A binder for this site on the EfeO-type cupredoxin-like domain-containing protein of an Acidimicrobiaceae bacterium faces a mixed chemical problem. The surface is mostly loops, where aromatic and aliphatic side chains lie among exposed backbone groups and charges of both signs. A helical minibinder has to cover the greasy parts without leaving polar groups stranded.

Target sequence: MFVTLRGGGESTSPDPPGLTTITAIDFAYSPELIKTGGDVTLRLRNEGAVYHDLRIEGIDDFSLEALPDEDDTGSVKLESGSYVLFCSVPGHQDAGMIGELLVS

Starting binder, 69 residues: SVSIERMAEAMGLSLAETRRFVELDDRIFDRVATEADKAEYRRLQFAGGKDTPEFVELLNREREERRAQ

Here is the predicted structure of the unmutated complex.
Amino acid sequence: MFVTLRGGGESTSPDPPGLTTITAIDFAYSPELIKTGGDVTLRLRNEGAVYHDLRIEGIDDFSLEALPDEDDTGSVKLESGSYVLFCSVPGHQDAGMIGELLVS
Amino acid sequence: SVSIERMAEAMGLSLAETRRFVELDDRIFDRVATEADKAEYRRLQFAGGKDTPEFVELLNREREERRAQ
């Protein structure tokens, strides 16, 4: 059972089934490995000090972005496979903002 | 107080751009930033390309000093 907040867009409850929250810090995603089905719903929560985004390599029409203390949620349908998640802000990927999405 | 010169070097921005970034950061954290302010903030962060642990530390110290006033 899960509980969602009303009237805001903030969530203080556990993620609902099918939604995966990725926390951005400076400079990493947590978790770095995500396993989902083909209907992928991700939430980027920025707990870092600077702006971050989340992109999926090869999937140009999906991105999430958040200022400090913001989150963003989006969905995309993906074929089974392994995908690279990364932050496109210059220098952030090289500093450690890279992850893996395994779609089954 | 936090040196703007050090922050500019750490972020890879000009002094003027860094002063503007700090001003926008203040507006964002005070919840008074417009959408245009947020877009400019993001643009400046992309333009620097040197977001490092040192820059993050300097920025957090600047925020702390702002709140102590």

All structures and binding effects described here are computed predictions, not measurements.

At the start, the binder's third helix lies across target Tyr51 and Leu67. Its second helix touches target Pro68, and its fourth meets Asp26, Phe27, Ala49 and Val50. This design is the first running best.

## Variant 1: R42W

Predicted affinity is lower with R42W. Binder Arg42, in the third helix, rests against target Tyr51, but with tryptophan the complex cannot be modelled reliably. The rigid indole may be too bulky here.

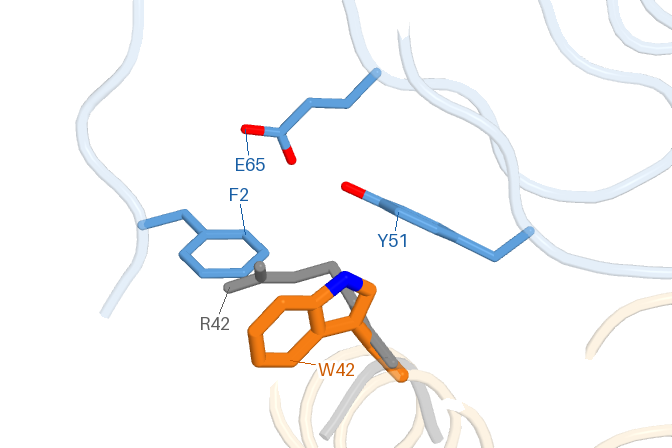
R42W near target Phe2, Tyr51 and Glu65, with the old side chain gray, the new one orange and target residues blue. The close-ups each come from a single predicted structure, whose polar contacts are dashed; some don't hold up in repeat predictions, and the text doesn't count them.

## Variant 2: N60L

N60L is predicted to be neutral. In the binder's fourth helix, Asn60 only grazes target Ala49, and leucine makes fuller contact. Covering so small a side chain apparently adds little, and Asn60 stays.

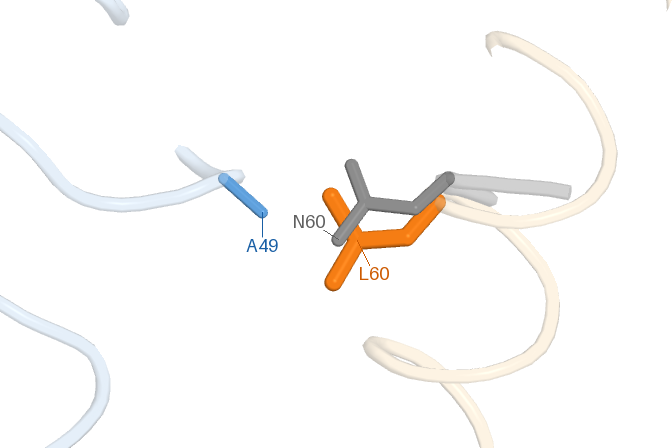
N60L beside target Ala49.

## Variant 3: F29M+F46R

F29M+F46R ranks much higher and becomes the running best. Binder Met29 lies against target Pro68, as the phenylalanine did. In the third helix, Arg46 keeps the contacts that Phe46 made with target Tyr51, Val89 and Pro90, while adding a salt bridge to Asp53 and hydrogen bonds to Tyr51 and Ser88.

Arginine offers a nonpolar stem and a charged tip, which plausibly suits this mixed patch despite the like charge of target Arg55 nearby. Because the mutations arrive together, neither can be given the credit alone.

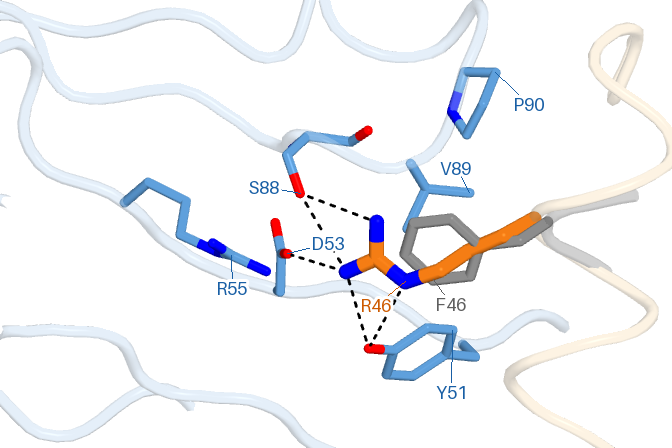
F46R among target Tyr51, Asp53, Arg55, Ser88, Val89 and Pro90.

## Variant 4: D25Q

Predicted affinity decreases sharply with D25Q. Binder Asp25, in the second helix, has no persistent contact with the target, yet glutamine leaves the binding mode uncertain. The contacts do not explain this.

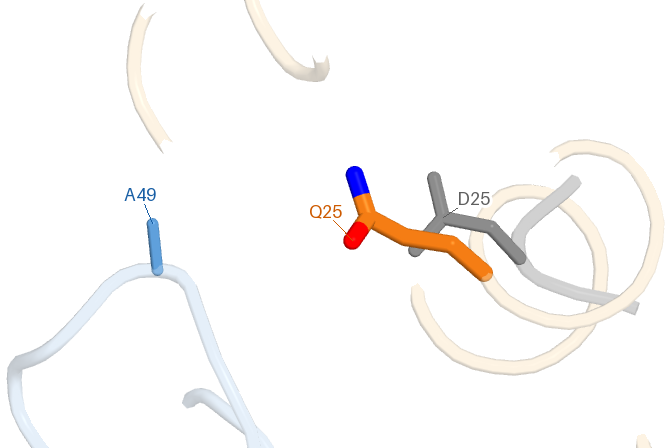
D25Q near target Ala49, with the variant overlaid on the earlier pose.

## Variant 5: D25Q+Q45H

The pair D25Q+Q45H is predicted to bind far worse. Binder Gln45, in the third helix, lies against target Tyr51 and hydrogen-bonds to its backbone, whereas the variant has no dependable placement. D25Q alone does similar damage, so the histidine's effect is hidden.

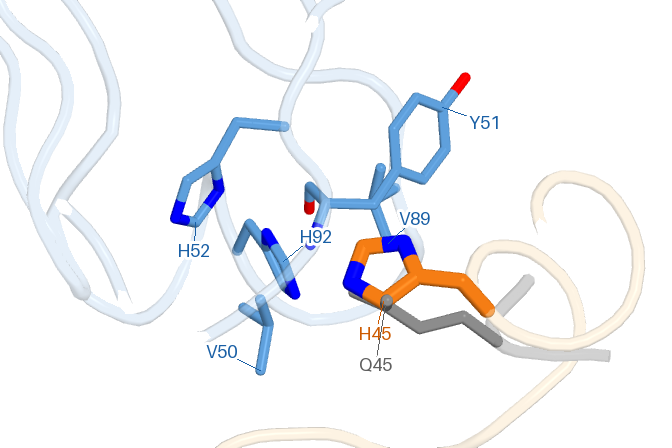
Q45H near target Val50, Tyr51, Val89 and His92, overlaid on the earlier pose.

## Variant 6: R42I

R42I is predicted to be beneficial and joins the running best. In the preceding design, binder Arg42 contacts target Tyr51 and Leu67 and forms a salt bridge with Glu65. Isoleucine gives up the bridge but keeps the packing. Taken with the tryptophan result, this suggests that a compact hydrophobe is worth more here than a probably exposed ion pair.

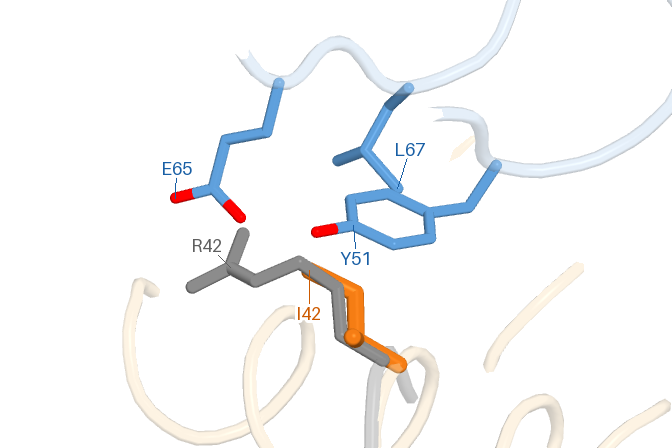
R42I with target Tyr51, Glu65 and Leu67.

## Variant 7: D25Q

On the Ile42 background, D25Q ranks much lower. Unlike the aspartate, binder Gln25 hydrogen-bonds to the backbone of target Ala49, but binder Arg63 loses its own bond to that backbone. One possibility is that Asp25 helps position Arg63, which would also fit the earlier D25Q results. A new hydrogen bond should always be weighed against what disappears elsewhere.

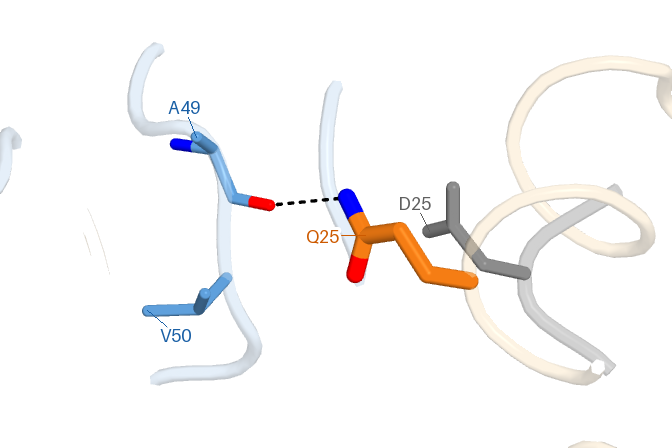
D25Q beside target Ala49 and Val50.

## Variant 8: Q45H

By itself, Q45H lowers predicted affinity. Histidine preserves the contacts of binder Gln45 with target Val50 and Tyr51, but not the hydrogen bond to the Tyr51 backbone. The ring probably cannot place a polar atom where the flexible amide does.

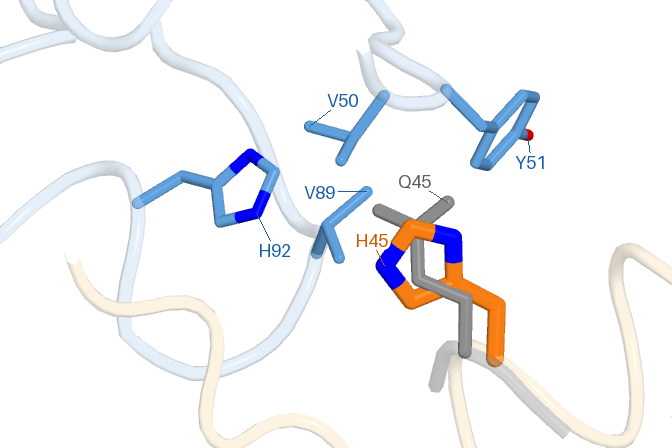
Q45H among target Val50, Tyr51, Val89 and His92.

## Variant 9: R46P

R46P is predicted to be strongly deleterious. Binder Arg46's links to target Asp53, Ser88 and Pro90 give way to a glancing contact with His92. The binder also shifts, and its Val56 leaves target Phe27. Proline removes the charge and may distort the helix as well.

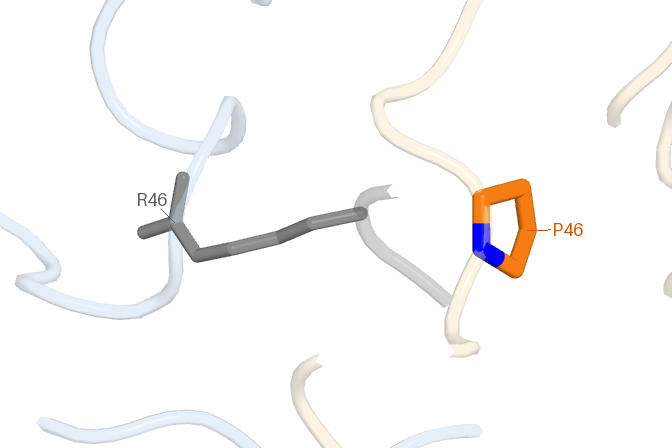
R46P, with the old binder overlaid on the new pose and no target residue close enough to draw.

## Variant 10: Q45P

With Q45P, predicted affinity is much lower. Binder residue 45 loses its hold on target Val50 and Tyr51, hydrogen bond included, and merely brushes Pro90. Binder Asp51 gains a backbone-to-backbone hydrogen bond with target Pro90, while binder Ile28 parts from target Leu67. A disturbed helix probably compounds the loss of the amide.

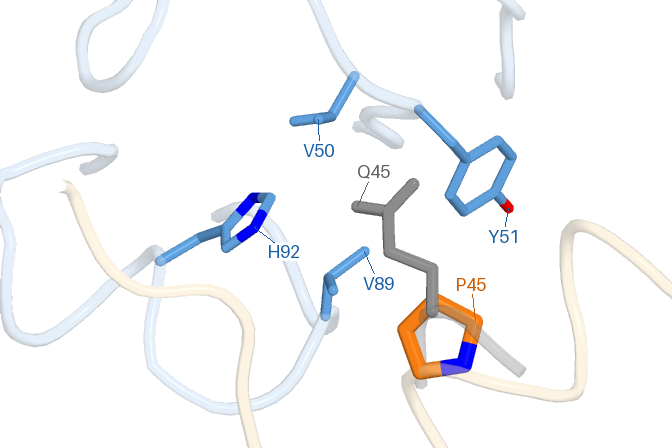
Q45P near target Val50, Tyr51, Val89 and His92.

## Variant 11: R46D

Predicted affinity decreases steeply for R46D. Binder Asp46 still touches target Pro90, but arginine's salt bridge to Asp53 and hydrogen bond to Ser88 are gone. Target Arg55 might seem to invite an acid, yet no salt bridge forms. Like the proline result, this points to a need for length and positive charge.

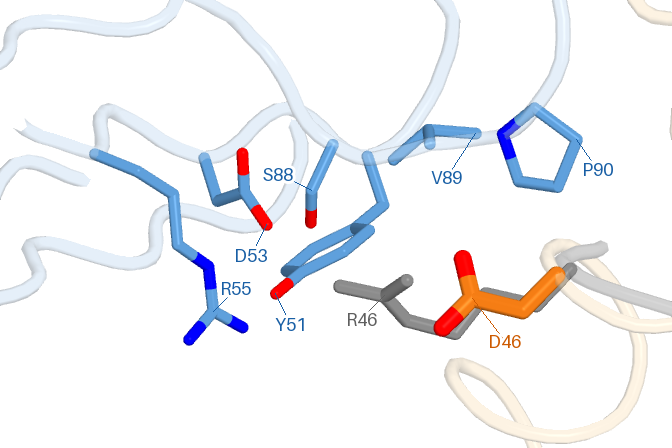
R46D with target Tyr51, Asp53, Arg55, Ser88 and Pro90.

## Variant 12: Q45G+R63I

Q45G+R63I ranks far lower, with no trustworthy model of the complex. Binder Gln45 and Arg63 hydrogen-bond to the target backbone at Tyr51 and Ala49 respectively, and neither replacement has a side chain that can do so. Their separate costs cannot be read from this pair.

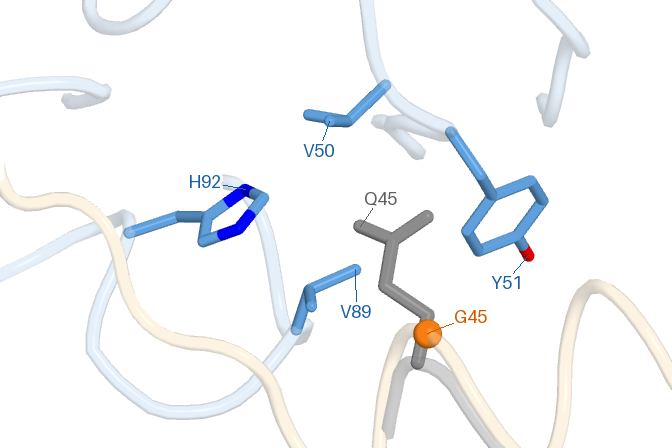
Q45G near target Val50, Tyr51, Val89 and His92, overlaid on the earlier pose.

## Variant 13: F55Y+N60D

F55Y+N60D is predicted to bind much worse. The fourth helix's contacts hardly change: binder Tyr55 meets target Val50 as Phe55 did, and Asp60 skims target Ala49 as Asn60 did. Placing a hydroxyl or a charge beside nonpolar groups could be costly, but the contacts establish neither the cause nor the mutation responsible.

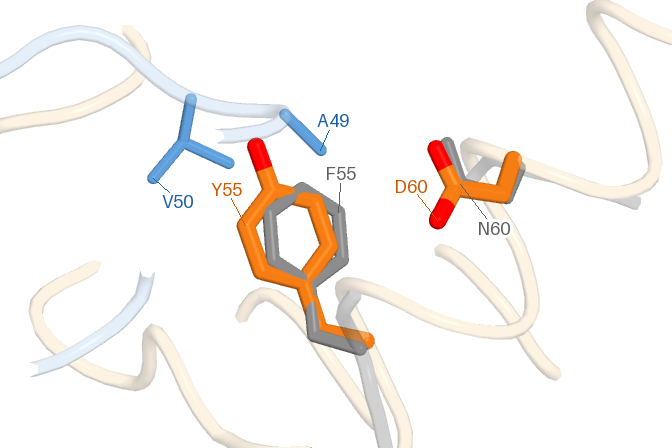
F55Y+N60D beside target Ala49 and Val50.

## Variant 14: K38L

K38L brings a large decrease in predicted affinity. Binder Lys38, in the third helix, lies along target Leu67 and pairs with Glu70. Leucine keeps only the nonpolar contact, and binder Ile28 also loses touch with target Leu67. Unlike the salt bridge from position 42, this one appears important.

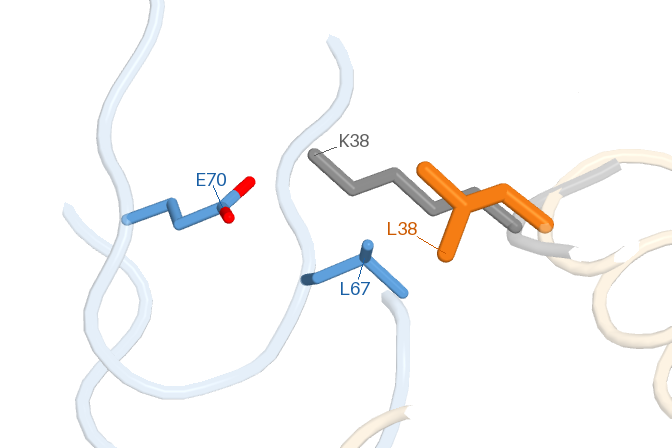
K38L with target Leu67 and Glu70.

## Variant 15: R63Q

Predicted affinity is far lower with R63Q. Binder Arg63 reaches from the fourth helix to the backbone of target Ala49, whereas glutamine makes no lasting contact, perhaps because it is shorter and uncharged. A new contact between binder Gln45 and target Val89 does not compensate.

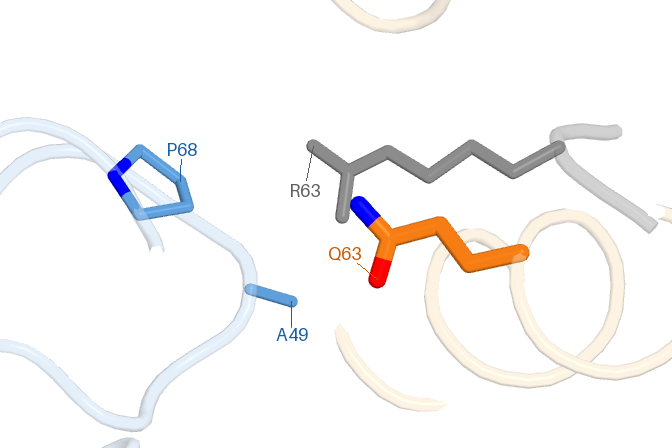
R63Q near target Ala49 and Pro68.

## Variant 16: Q45R

The Q45R variant ranks much lower. Where binder Gln45 fits against target Val50 and Tyr51, arginine yields no convincing complex. It can donate hydrogen bonds, but is probably too long or too charged for this spot.

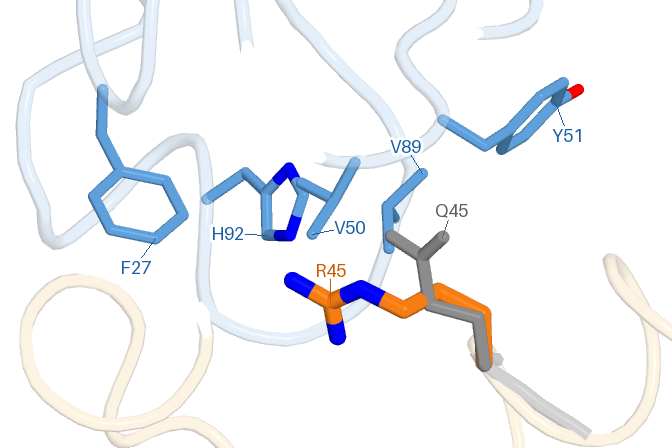
Q45R near target Phe27, Val50, Tyr51 and His92, overlaid on the earlier pose.

## Variant 17: T52M

Predicted affinity increases with T52M, giving a new running best. Binder Thr52, at the start of the fourth helix, scarcely reaches target Phe27, while methionine settles against Phe27, Gly91 and His92. Binder Pro53 also gains contact with target Ala95, and binder Arg63 with target Ala49. The longer, flexible side chain seems to cover surface that threonine leaves open.

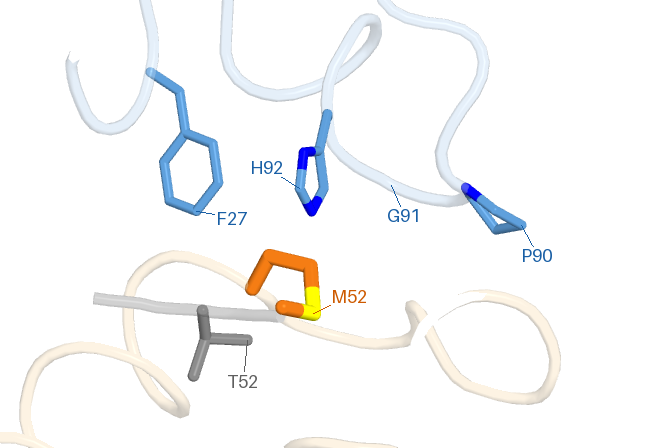
T52M among target Phe27, Pro90, Gly91 and His92.

## Variant 18: L59A+R63F

L59A+R63F is predicted to be highly deleterious, and the binder's placement becomes unreliable. Binder Leu59 has only light contact with target Ala49 and Val50, while Arg63 supplies the Ala49 backbone hydrogen bond that phenylalanine cannot. Losing that bond fits the R63Q result, though L59A may contribute.

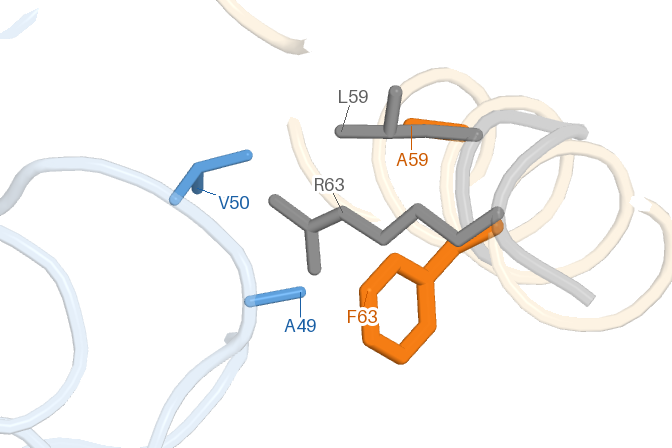
L59A+R63F near target Ala49 and Val50, overlaid on the earlier pose.

## What the target wants

The overall best design is variant 17, carrying F29M+R42I+F46R+T52M. It ranks far higher than the start and has a confidently predicted interface.

Final sequence: SVSIERMAEAMGLSLAETRRFVELDDRIMDRVATEADKAEYIRLQRAGGKDMPEFVELLNREREERRAQ

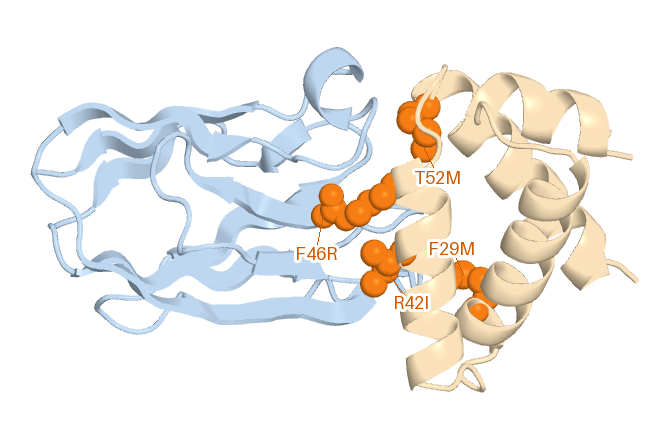
The final complex, with the target pale blue, the binder pale orange and the side chains that differ from the start as orange spheres.

The predictions favor a binder held by precisely placed polar side chains. Binder Gln45 and Arg63 bond to the target backbone at Tyr51 and Ala49. Binder Arg46 reaches target Asp53 and Ser88, and binder Lys38 pairs with target Glu70.

Around these, the predictions favor moderately sized hydrophobes: binder Ile42 against target Tyr51 and Leu67, and binder Met52 against target Phe27, Gly91 and His92. Binder Met29, Tyr41, Pro53 and Val56 complete the modelled packing, although none is tested alone.

The predictions argue against tryptophan at binder position 42, proline at 45 or 46, an acid at 46, and the F55Y+N60D pair. They also discourage replacing the polar anchors or binder Asp25, which appears to matter even without steady contact with the target.